A phenylalanine, exposed on a helix among glutamates, lysines and an arginine, marked this site on bacterial 7,8-dihydroneopterin aldolase. The binder was a 121-residue nanobody, modelled with CDR2 against the helix and CDR3 reaching toward a neighbouring strand and loop.

Target sequence: MDKIIIKNMRLYGYHGVLEEEKRIGQKFFVDLEIYLDLEKASMSDNLNDTVNYAKIYEKVEFINRNQKYDLIEKFAGDIAKEILKYDKVKNVRVTVKKPEVPIPGQLDYVAVEIYR

Starting nanobody: QVQLQESGGGLVQPGGSLRLSCAASGFTFSSYAMSWVRQAPGKGLEVVSDINGFGDLTYYADSVRGRFTISRDNAKNTLYLQMNSLKPEDTAVYYCAKIRQGGYPLGFDYRGPGTQVTVSS

Backbone model:
């Protein structure tokens, strides 16, 4: 199935259960795979036949800026909900990466990935 | 050159209403989230409300939720703030701000000179 990919959106957000995370913030990375039929747009060259990825990017930044989630699962879920409001969108895969996790250990990041 | 010009401030009694406007020019207005921020006497800047470029997502500070309504008219390059049930605590200079990509509203690129709102008996 055809898709629009937005990869490694770098966001500064205040998500996390710890008070320090909500006060200081940290970087998050968001990947989107937006599934829709691209055949018509590929032939018409008409923006009305697809989904404007600049608007999608802007919506994700708005959600990130204006919410302080406890769980990145909820952050990813709200992103998916907003993208699915577009009638042309059939499904979406949302990945939220949290590289600065408060876990005593050595890892690169924790991430959640949801498919809706 | 980005320009933002607020209007509609003034003196109003508690419980009254005001509608702020902000005329924008020098950038593609519909492509940017916009914010109303305010500064009360002796206080820092407080984000009052945000609206995304498309206009279908809004945010309100808890202190104004249910009383204030942000809107925009992208055809007229104008941002609005309808302020109802005004309280003395709403007394501040109100600024229209163009939001910097990826940042908080206080990380904005530009703001206007502001308009004074005074709520007093």
């Amino acid at each position: 199935m055809d898709k629009i990919i937005i990869k490694n959106m770098r966001l500064y957000g205040y998500h996390g259960v710890l008070e320090e995370e909500k006060r200081i913030g940290q970087k998050f990375f968001v990947d989107l795979e937006i599934y829709l039929d691209l055949e018509k747009a590929s032939m018409s060259d008409n923006l009305n036949d697809t989904v404007n990825y600049a608007k999608i990017y802007e919506k994700v930044e708005f959600i990130n800026r204006n919410q302080k989630y406890d769980l990145i699962e909820k952050f990813a879920g709200d992103i998916a909900k907003e993208i699915l409001k577009y009638d042309k969108v059939k499904n979406v895969r949302v990945t939220v990466k949290k590289p600065e996790v408060p876990i005593p250990g050595q890892l690169d990041y924790v991430a959640v990935e949801i498919y809706r | 050159q980005v320009q933002l010009q607020e209007s509609g401030g003034g003196l109003v009694q508690p419980g009254g209403s005001l509608r702020l406007s902000c005329a924008a020019s020098g950038f593609t207005f519909s492509s940017y989230a916009m914010s109303w921020v305010r500064q009360a006497p002796g206080k820092g800047l407080e984000v009052v409300s945000d609206i995304n470029g498309f206009g279908d997502l809004t945010y309100y500070a808890d202190s104004v939720r249910g009383r204030f309504t942000i809107s925009r008219d992208n055809a007229k390059n104008t941002l609005y703030l309808q302020m109802n049930s005004l309280k003395p605590e709403d007394t501040a200079v109100y600024y229209c701000a163009k939001i910097r990509q990826g940042g908080y509203p206080l990380g904005f690129d530009y703001r206007g000179p502001g308009t004074q709102v005074t709520v007093s008996s």

All structures and binding effects described here were computed, and none was measured. Each variant was made from the best design up to that point, called the parent sequence. Residues are numbered sequentially along each chain, without an antibody numbering scheme.

## Positions 56, 58 and 101

The first variant changed binder Asp56 to Thr, Thr58 to Ile and Gln101 to Leu. Asp56 had formed a salt bridge with target Lys59, though near the like-charged Glu82. Thr58 had grazed target Phe62, and Gln101 target Tyr57 and Glu61. Introduced together, the edits were a large setback for predicted binding, and no reliable pose emerged. Losing the salt bridge may have contributed, but no edit was tested alone.

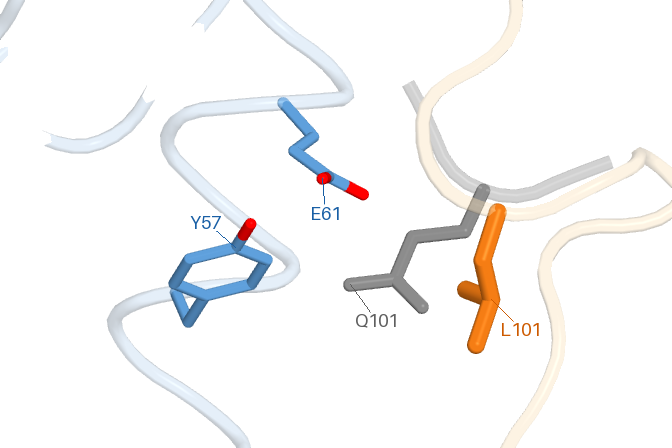
Gln101 to Leu, overlaid on the parent pose near target Tyr57 and Glu61, with the old side chain gray, the new one orange and target residues blue. Dashes in these pictures mark polar contacts in a single prediction; the text counts only contacts that most of the models share.

## Position 104

Binder Tyr104, which had rested against target Tyr14, was changed to Gly. The edit was predicted to favor complex formation and was carried forward. Gly104 only brushed target Tyr12 and Tyr14. At target Glu58, binder Phe54 gained a backbone hydrogen bond while binder Asn52 lost its packing. Removing the ring may have let the loops settle better.

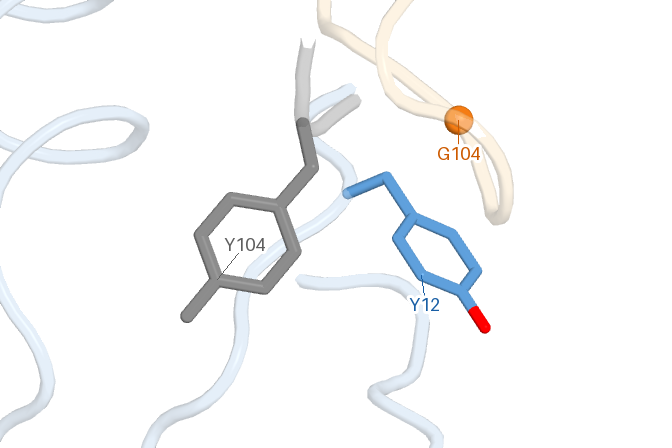
Tyr104 to Gly near target Tyr12, with the old binder overlaid on the new pose.

## Position 35

Binder Ser35, a CDR1 residue with no lasting target contact, was changed to Gln. Set against the parent sequence, the variant showed superior computed binding and replaced it. Gln35 just reached target Arg65, and binder Asp50 gained packing on target Asn66. The longer polar side chain perhaps filled space at the edge of the interface.

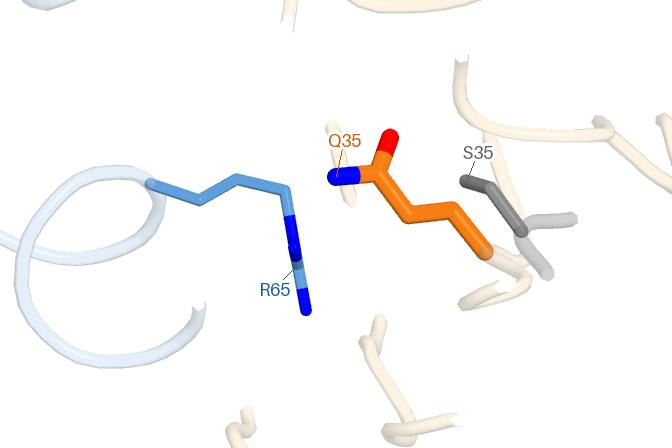
Ser35 to Gln, beside target Arg65.

## Isoleucine at position 57

Binder Leu57, which had lain against target Lys59 and Phe62, was changed to Ile. The mutant was expected to bind far less avidly than the parent sequence. It could not be placed on the target with confidence. Isoleucine is as large and greasy as leucine but branches closer to the backbone, suggesting that shape mattered here.

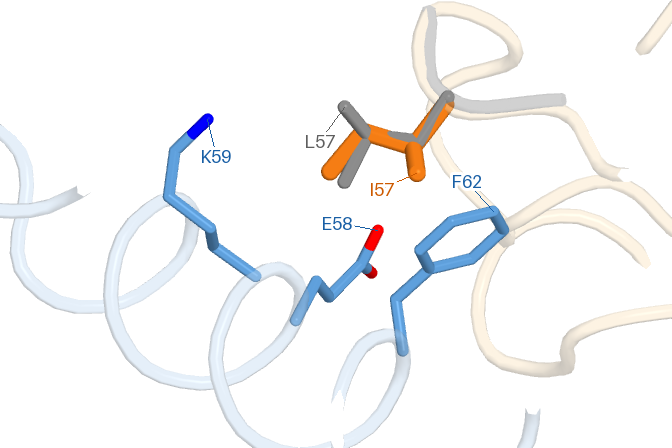
Leu57 to Ile, overlaid on the parent pose near target Glu58, Lys59 and Phe62.

## Positions 35, 101 and 105

This variant changed binder Gln35 to Ser, Gln101 to Leu and Pro105 to Glu. Both glutamines had touched the target lightly, whereas Pro105 had packed against target Tyr12 and made a backbone hydrogen bond to Tyr14. In the model, the variant greatly underperformed the parent sequence.

Ser35 and Glu105 held no steady contacts, and binder Gly102 lost its backbone bond to target Tyr12. New contacts, including Leu101 against target Glu61, did not compensate. Losing the rigid proline may have loosened CDR3, although the variant also undid the favorable edit at position 35.

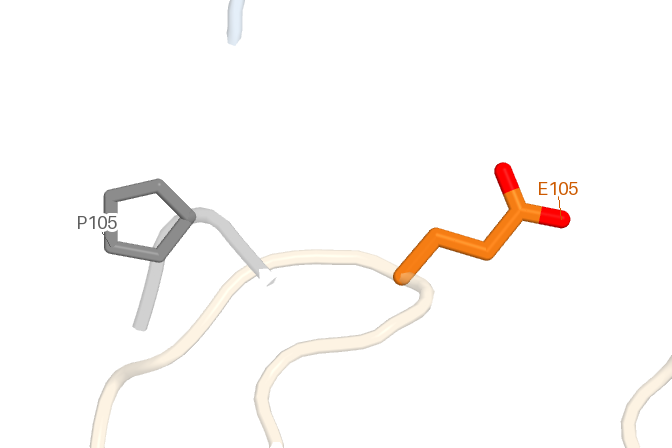
Pro105 to Glu, with the old binder overlaid on the new pose.

## Position 102

Binder Gly102 was changed to Leu. Its backbone had hydrogen-bonded to target Glu61 and to the backbone of target Tyr12. With leucine present, predicted binding appeared greatly diminished. Leu102 kept neither bond and found no steady contact of its own. Such a close backbone approach probably left no room for a bulky side chain, or needed glycine's flexibility.

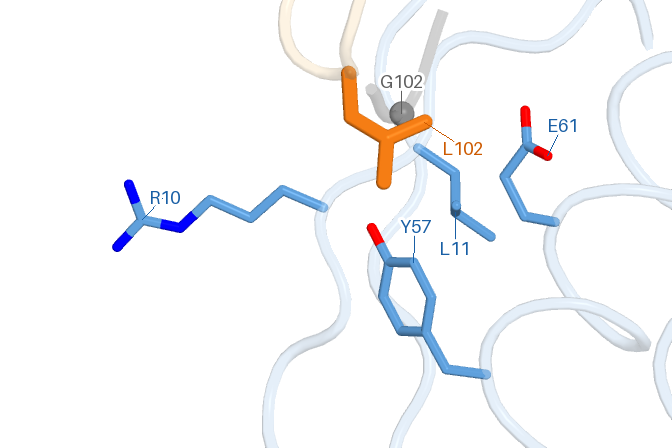
Gly102 to Leu, among target Arg10, Leu11, Tyr57 and Glu61.

## Valine at position 57

Binder Leu57, the partner of target Lys59 and Phe62, was changed to Val. The edit was a severe setback for modelled binding and left the pose uncertain. Valine branches early like isoleucine and is shorter still, so it plausibly failed to reach the surface that leucine covered.

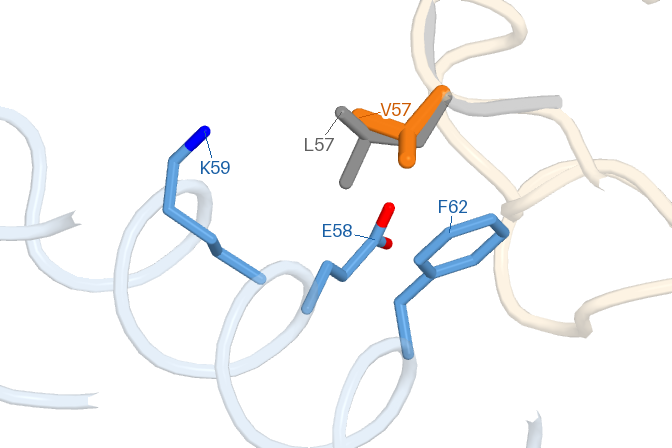
Leu57 to Val, overlaid on the parent pose near target Glu58, Lys59 and Phe62.

## Positions 57, 99 and 102

The binder edits were Leu57 to Glu, Ile99 to Asp and Gly102 to Tyr. Leu57 had covered target Lys59 and Phe62, Ile99 had leaned on target Arg65, and Gly102 had bonded to target Tyr12 and Glu61. The combination was predicted to strongly disfavor complex formation, and gave no dependable pose. Any attraction between the new acids and the target's basic residues apparently could not offset replacing two nonpolar side chains and the glycine.

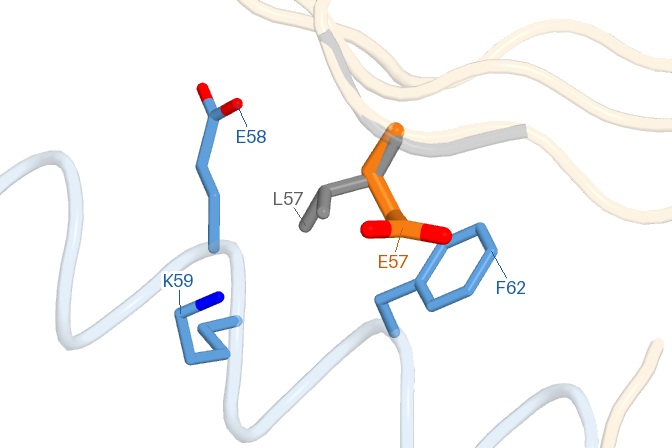
Leu57 to Glu, overlaid on the parent pose near target Glu58, Lys59 and Phe62.

## Position 51

Binder Ile51, in marginal contact with target Arg65, was changed to Trp. Compared with the parent sequence, computed binding was far inferior. Trp51 made no steady target contact, although its neighbours Asp50 and Asn52 gained some. The contacts did not explain the result; the large ring may have strained the nanobody's own packing.

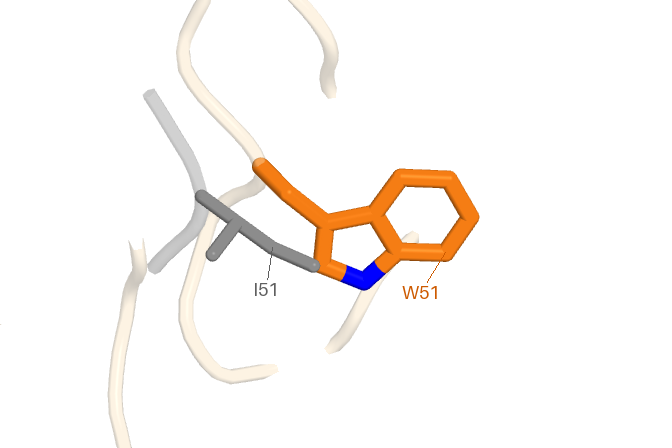
Ile51 to Trp, with no target residue close enough to be drawn.

## Arginine at position 57

Binder Leu57 was changed to Arg at its contact with target Lys59 and Phe62. This mutant was expected to bind much less avidly than the parent sequence, and no trustworthy pose was found. Leucine's nonpolar fit was presumably lost again, and a positive charge near target Lys59 may have added repulsion.

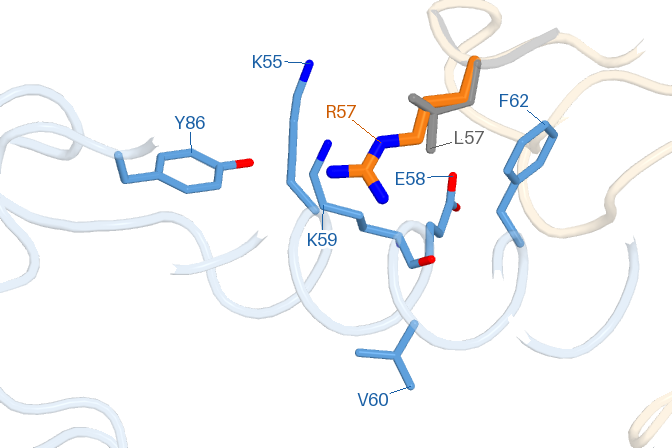
Leu57 to Arg, overlaid on the parent pose near target Lys55, Glu58, Lys59 and Phe62.

## Positions 50, 59 and 101

This variant changed binder Asp50 to Asn, Tyr59 to Phe and Gln101 to Tyr. Asp50 had formed a salt bridge with target Arg65, Tyr59 had packed against target Phe62 and Asn66, and Gln101 had skimmed target Tyr57 and Glu61. The variant was predicted to underperform the parent sequence.

Asn50 hydrogen-bonded to target Arg65 and Asn66, Phe59 kept the old packing, and Tyr101 pressed against target Tyr57 and Glu61. However, the salt bridge and both hydrogen bonds of binder Gly102 were gone. Either loss could have outweighed the added contacts.

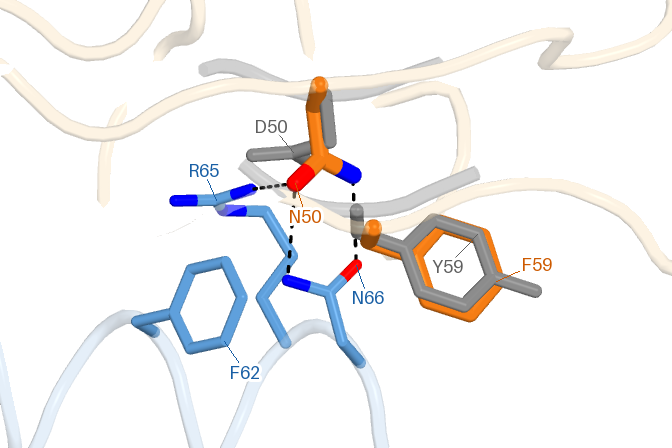
Asp50 to Asn and Tyr59 to Phe, with target Phe62, Arg65 and Asn66.

## Positions 57, 102 and 105

The binder edits were Leu57 to Asn, Gly102 to Leu and Pro105 to Glu. The leucine had contacted target Lys59 and Phe62, while the other two had between them held target Tyr12, Tyr14 and Glu61. With these edits, modelled binding appeared sharply diminished, and the binder had no convincing placement. Gly102 to Leu had been very costly alone, so the share of the other edits was unclear.

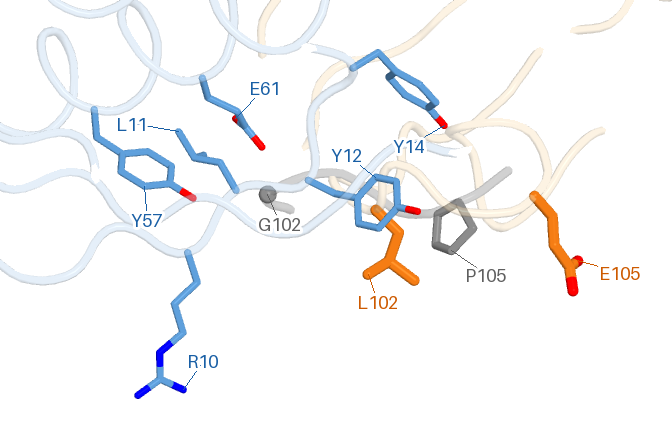
Gly102 to Leu and Pro105 to Glu, overlaid on the parent pose near target Tyr12, Tyr14 and Glu61.

## Positions 53, 100 and 101

This variant changed binder Gly53 to Arg, Arg100 to His and Gln101 to Ser. The Gly53 backbone had hydrogen-bonded to target Glu58. The other two had brushed target Glu61, with Gln101 also reaching target Tyr57. Together the edits were a setback for predicted binding. Arg53 formed a salt bridge with target Glu58, but binder Phe54 lost its backbone bond to that residue and its packing on target Ala54. The new charge pair may have come at the expense of the loop's fit.

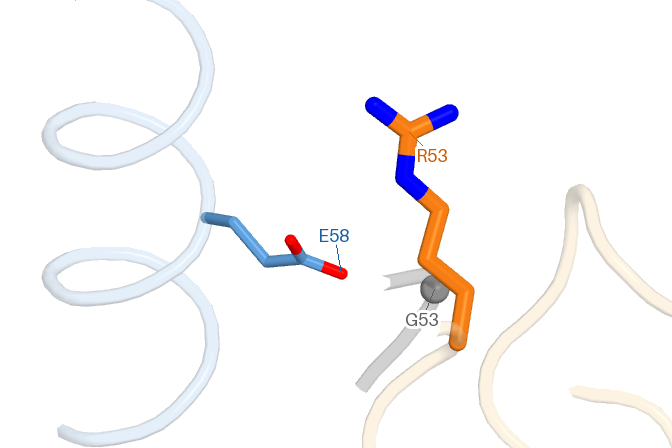
Gly53 to Arg, beside target Glu58.

## Position 58

Binder Thr58, which had grazed target Phe62, was changed to Phe. The edit was predicted to leave complex formation about the same and was not kept. Phe58 touched the same residue just as lightly, suggesting that this side chain pointed mostly away from the interface.

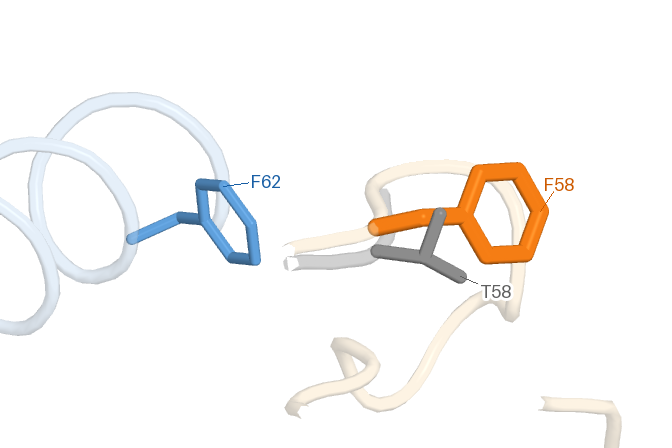
Thr58 to Phe, near target Phe62.

## Positions 50, 52 and 54

The binder edits were Asp50 to Ser, Asn52 to Gly and Phe54 to Gln. Asp50 had paired with target Arg65, and Asn52 and the Phe54 backbone had hydrogen-bonded to target Glu58. Phe54 had also covered target Ala54, Lys55 and Glu58. Set against the parent sequence, computed binding was far inferior.

The pose shifted, leaving Ser50 on target Phe62, Gln54 on target Lys55 and Gly52 with only faint contacts. Binder Gly102 lost both hydrogen bonds. Removing several CDR2 anchors at once probably let the binder slide, and new contacts elsewhere did not make up for it.

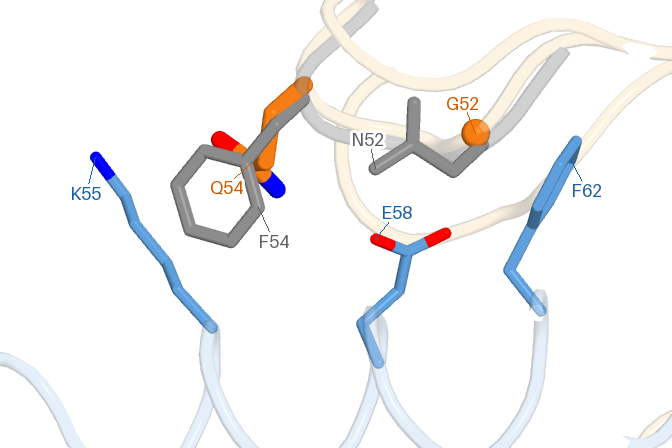
Phe54 to Gln and Asn52 to Gly near target Lys55, Glu58 and Phe62, with the old binder overlaid on the new pose.

## Positions 59, 100 and 106

This variant changed binder Tyr59 to Thr, Arg100 to Pro and Leu106 to Asp. Tyr59 had lain against target Phe62 and Asn66, Arg100 had skimmed target Glu61, and Leu106 had made no steady contact. The variant was predicted to outbind the parent sequence, and all three edits were carried forward.

Thr59 kept the packing and added a hydrogen bond to target Asn66. Pro100 still only skimmed target Glu61, and Asp106 stayed out of steady contact. The new bond or a stiffer CDR3 could have helped, but no variant separated the edits.

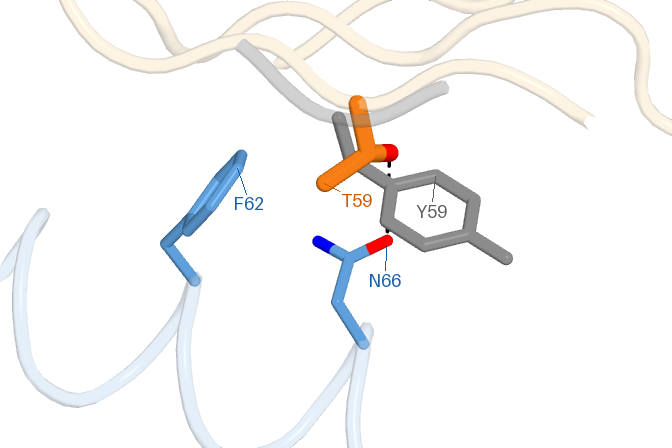
Tyr59 to Thr, with target Phe62 and Asn66.

## Position 52

Binder Asn52, which had hydrogen-bonded to target Glu58, was changed to Phe. In its presence, predicted binding appeared greatly diminished. The ring packed against target Glu58, Glu61, Phe62 and Arg65 but could not make the hydrogen bond. Binder Leu57 also lost contact with target Lys59, and binder Thr59 with target Asn66. The added bulk probably pushed these neighbours off the helix.

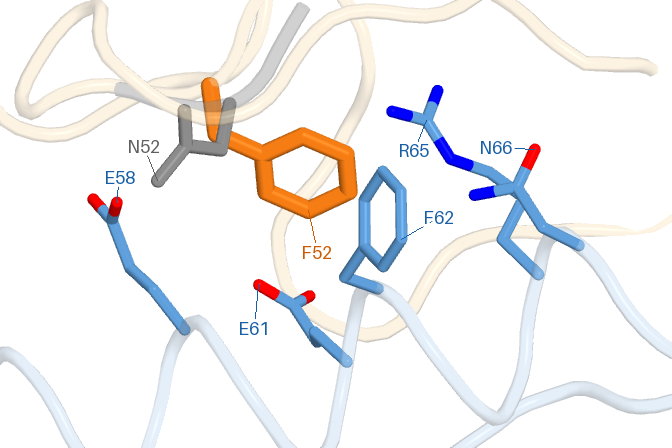
Asn52 to Phe, among target Glu58, Glu61, Phe62, Arg65 and Asn66.

## The resulting design

The best design overall carried Ser35 to Gln, Tyr59 to Thr, Arg100 to Pro, Tyr104 to Gly and Leu106 to Asp. Its predicted binding was far better than that of the starting nanobody, and its interface was modelled with confidence.

Final sequence: QVQLQESGGGLVQPGGSLRLSCAASGFTFSSYAMQWVRQAPGKGLEVVSDINGFGDLTTYADSVRGRFTISRDNAKNTLYLQMNSLKPEDTAVYYCAKIPQGGGPDGFDYRGPGTQVTVSS

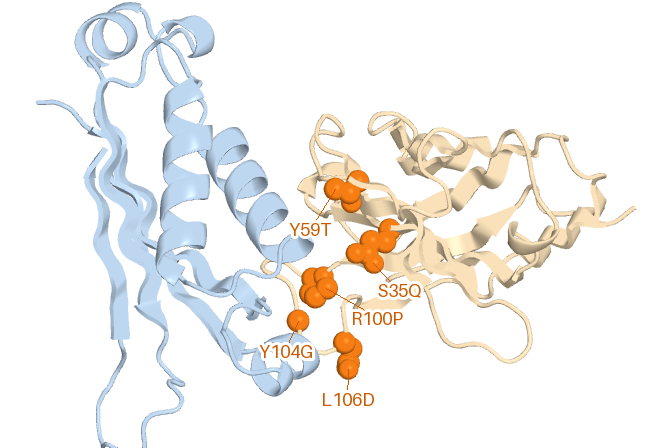
The whole final complex, with the target pale blue, the binder pale orange and side chains that differ from the start as orange spheres.

## What the predictions favored

Along the target helix, the predictions favored compact polar residues on the binder: Asp50 paired with target Arg65, Thr59 bonded to target Asn66, and Asn52 joined the backbones of Gly53 and Phe54 around target Glu58. Nonpolar side chains supplied packing, with Phe54 over target Ala54 and Lys55, Ile99 on target Arg65, and Leu57 on target Lys59 and Phe62. In CDR3, they favored Gly102 and Pro105 for backbone bonds to target Tyr12, Tyr14 and Glu61, and glycine over tyrosine at position 104. At the edge, glutamine was preferred to serine at binder position 35.

The predictions disfavored every replacement tried for binder Leu57, even isoleucine, and added bulk at binder positions 51, 52 and 102. Extra packing or a new salt bridge was a poor trade wherever existing hydrogen bonds to target Glu58 or Tyr12 were lost.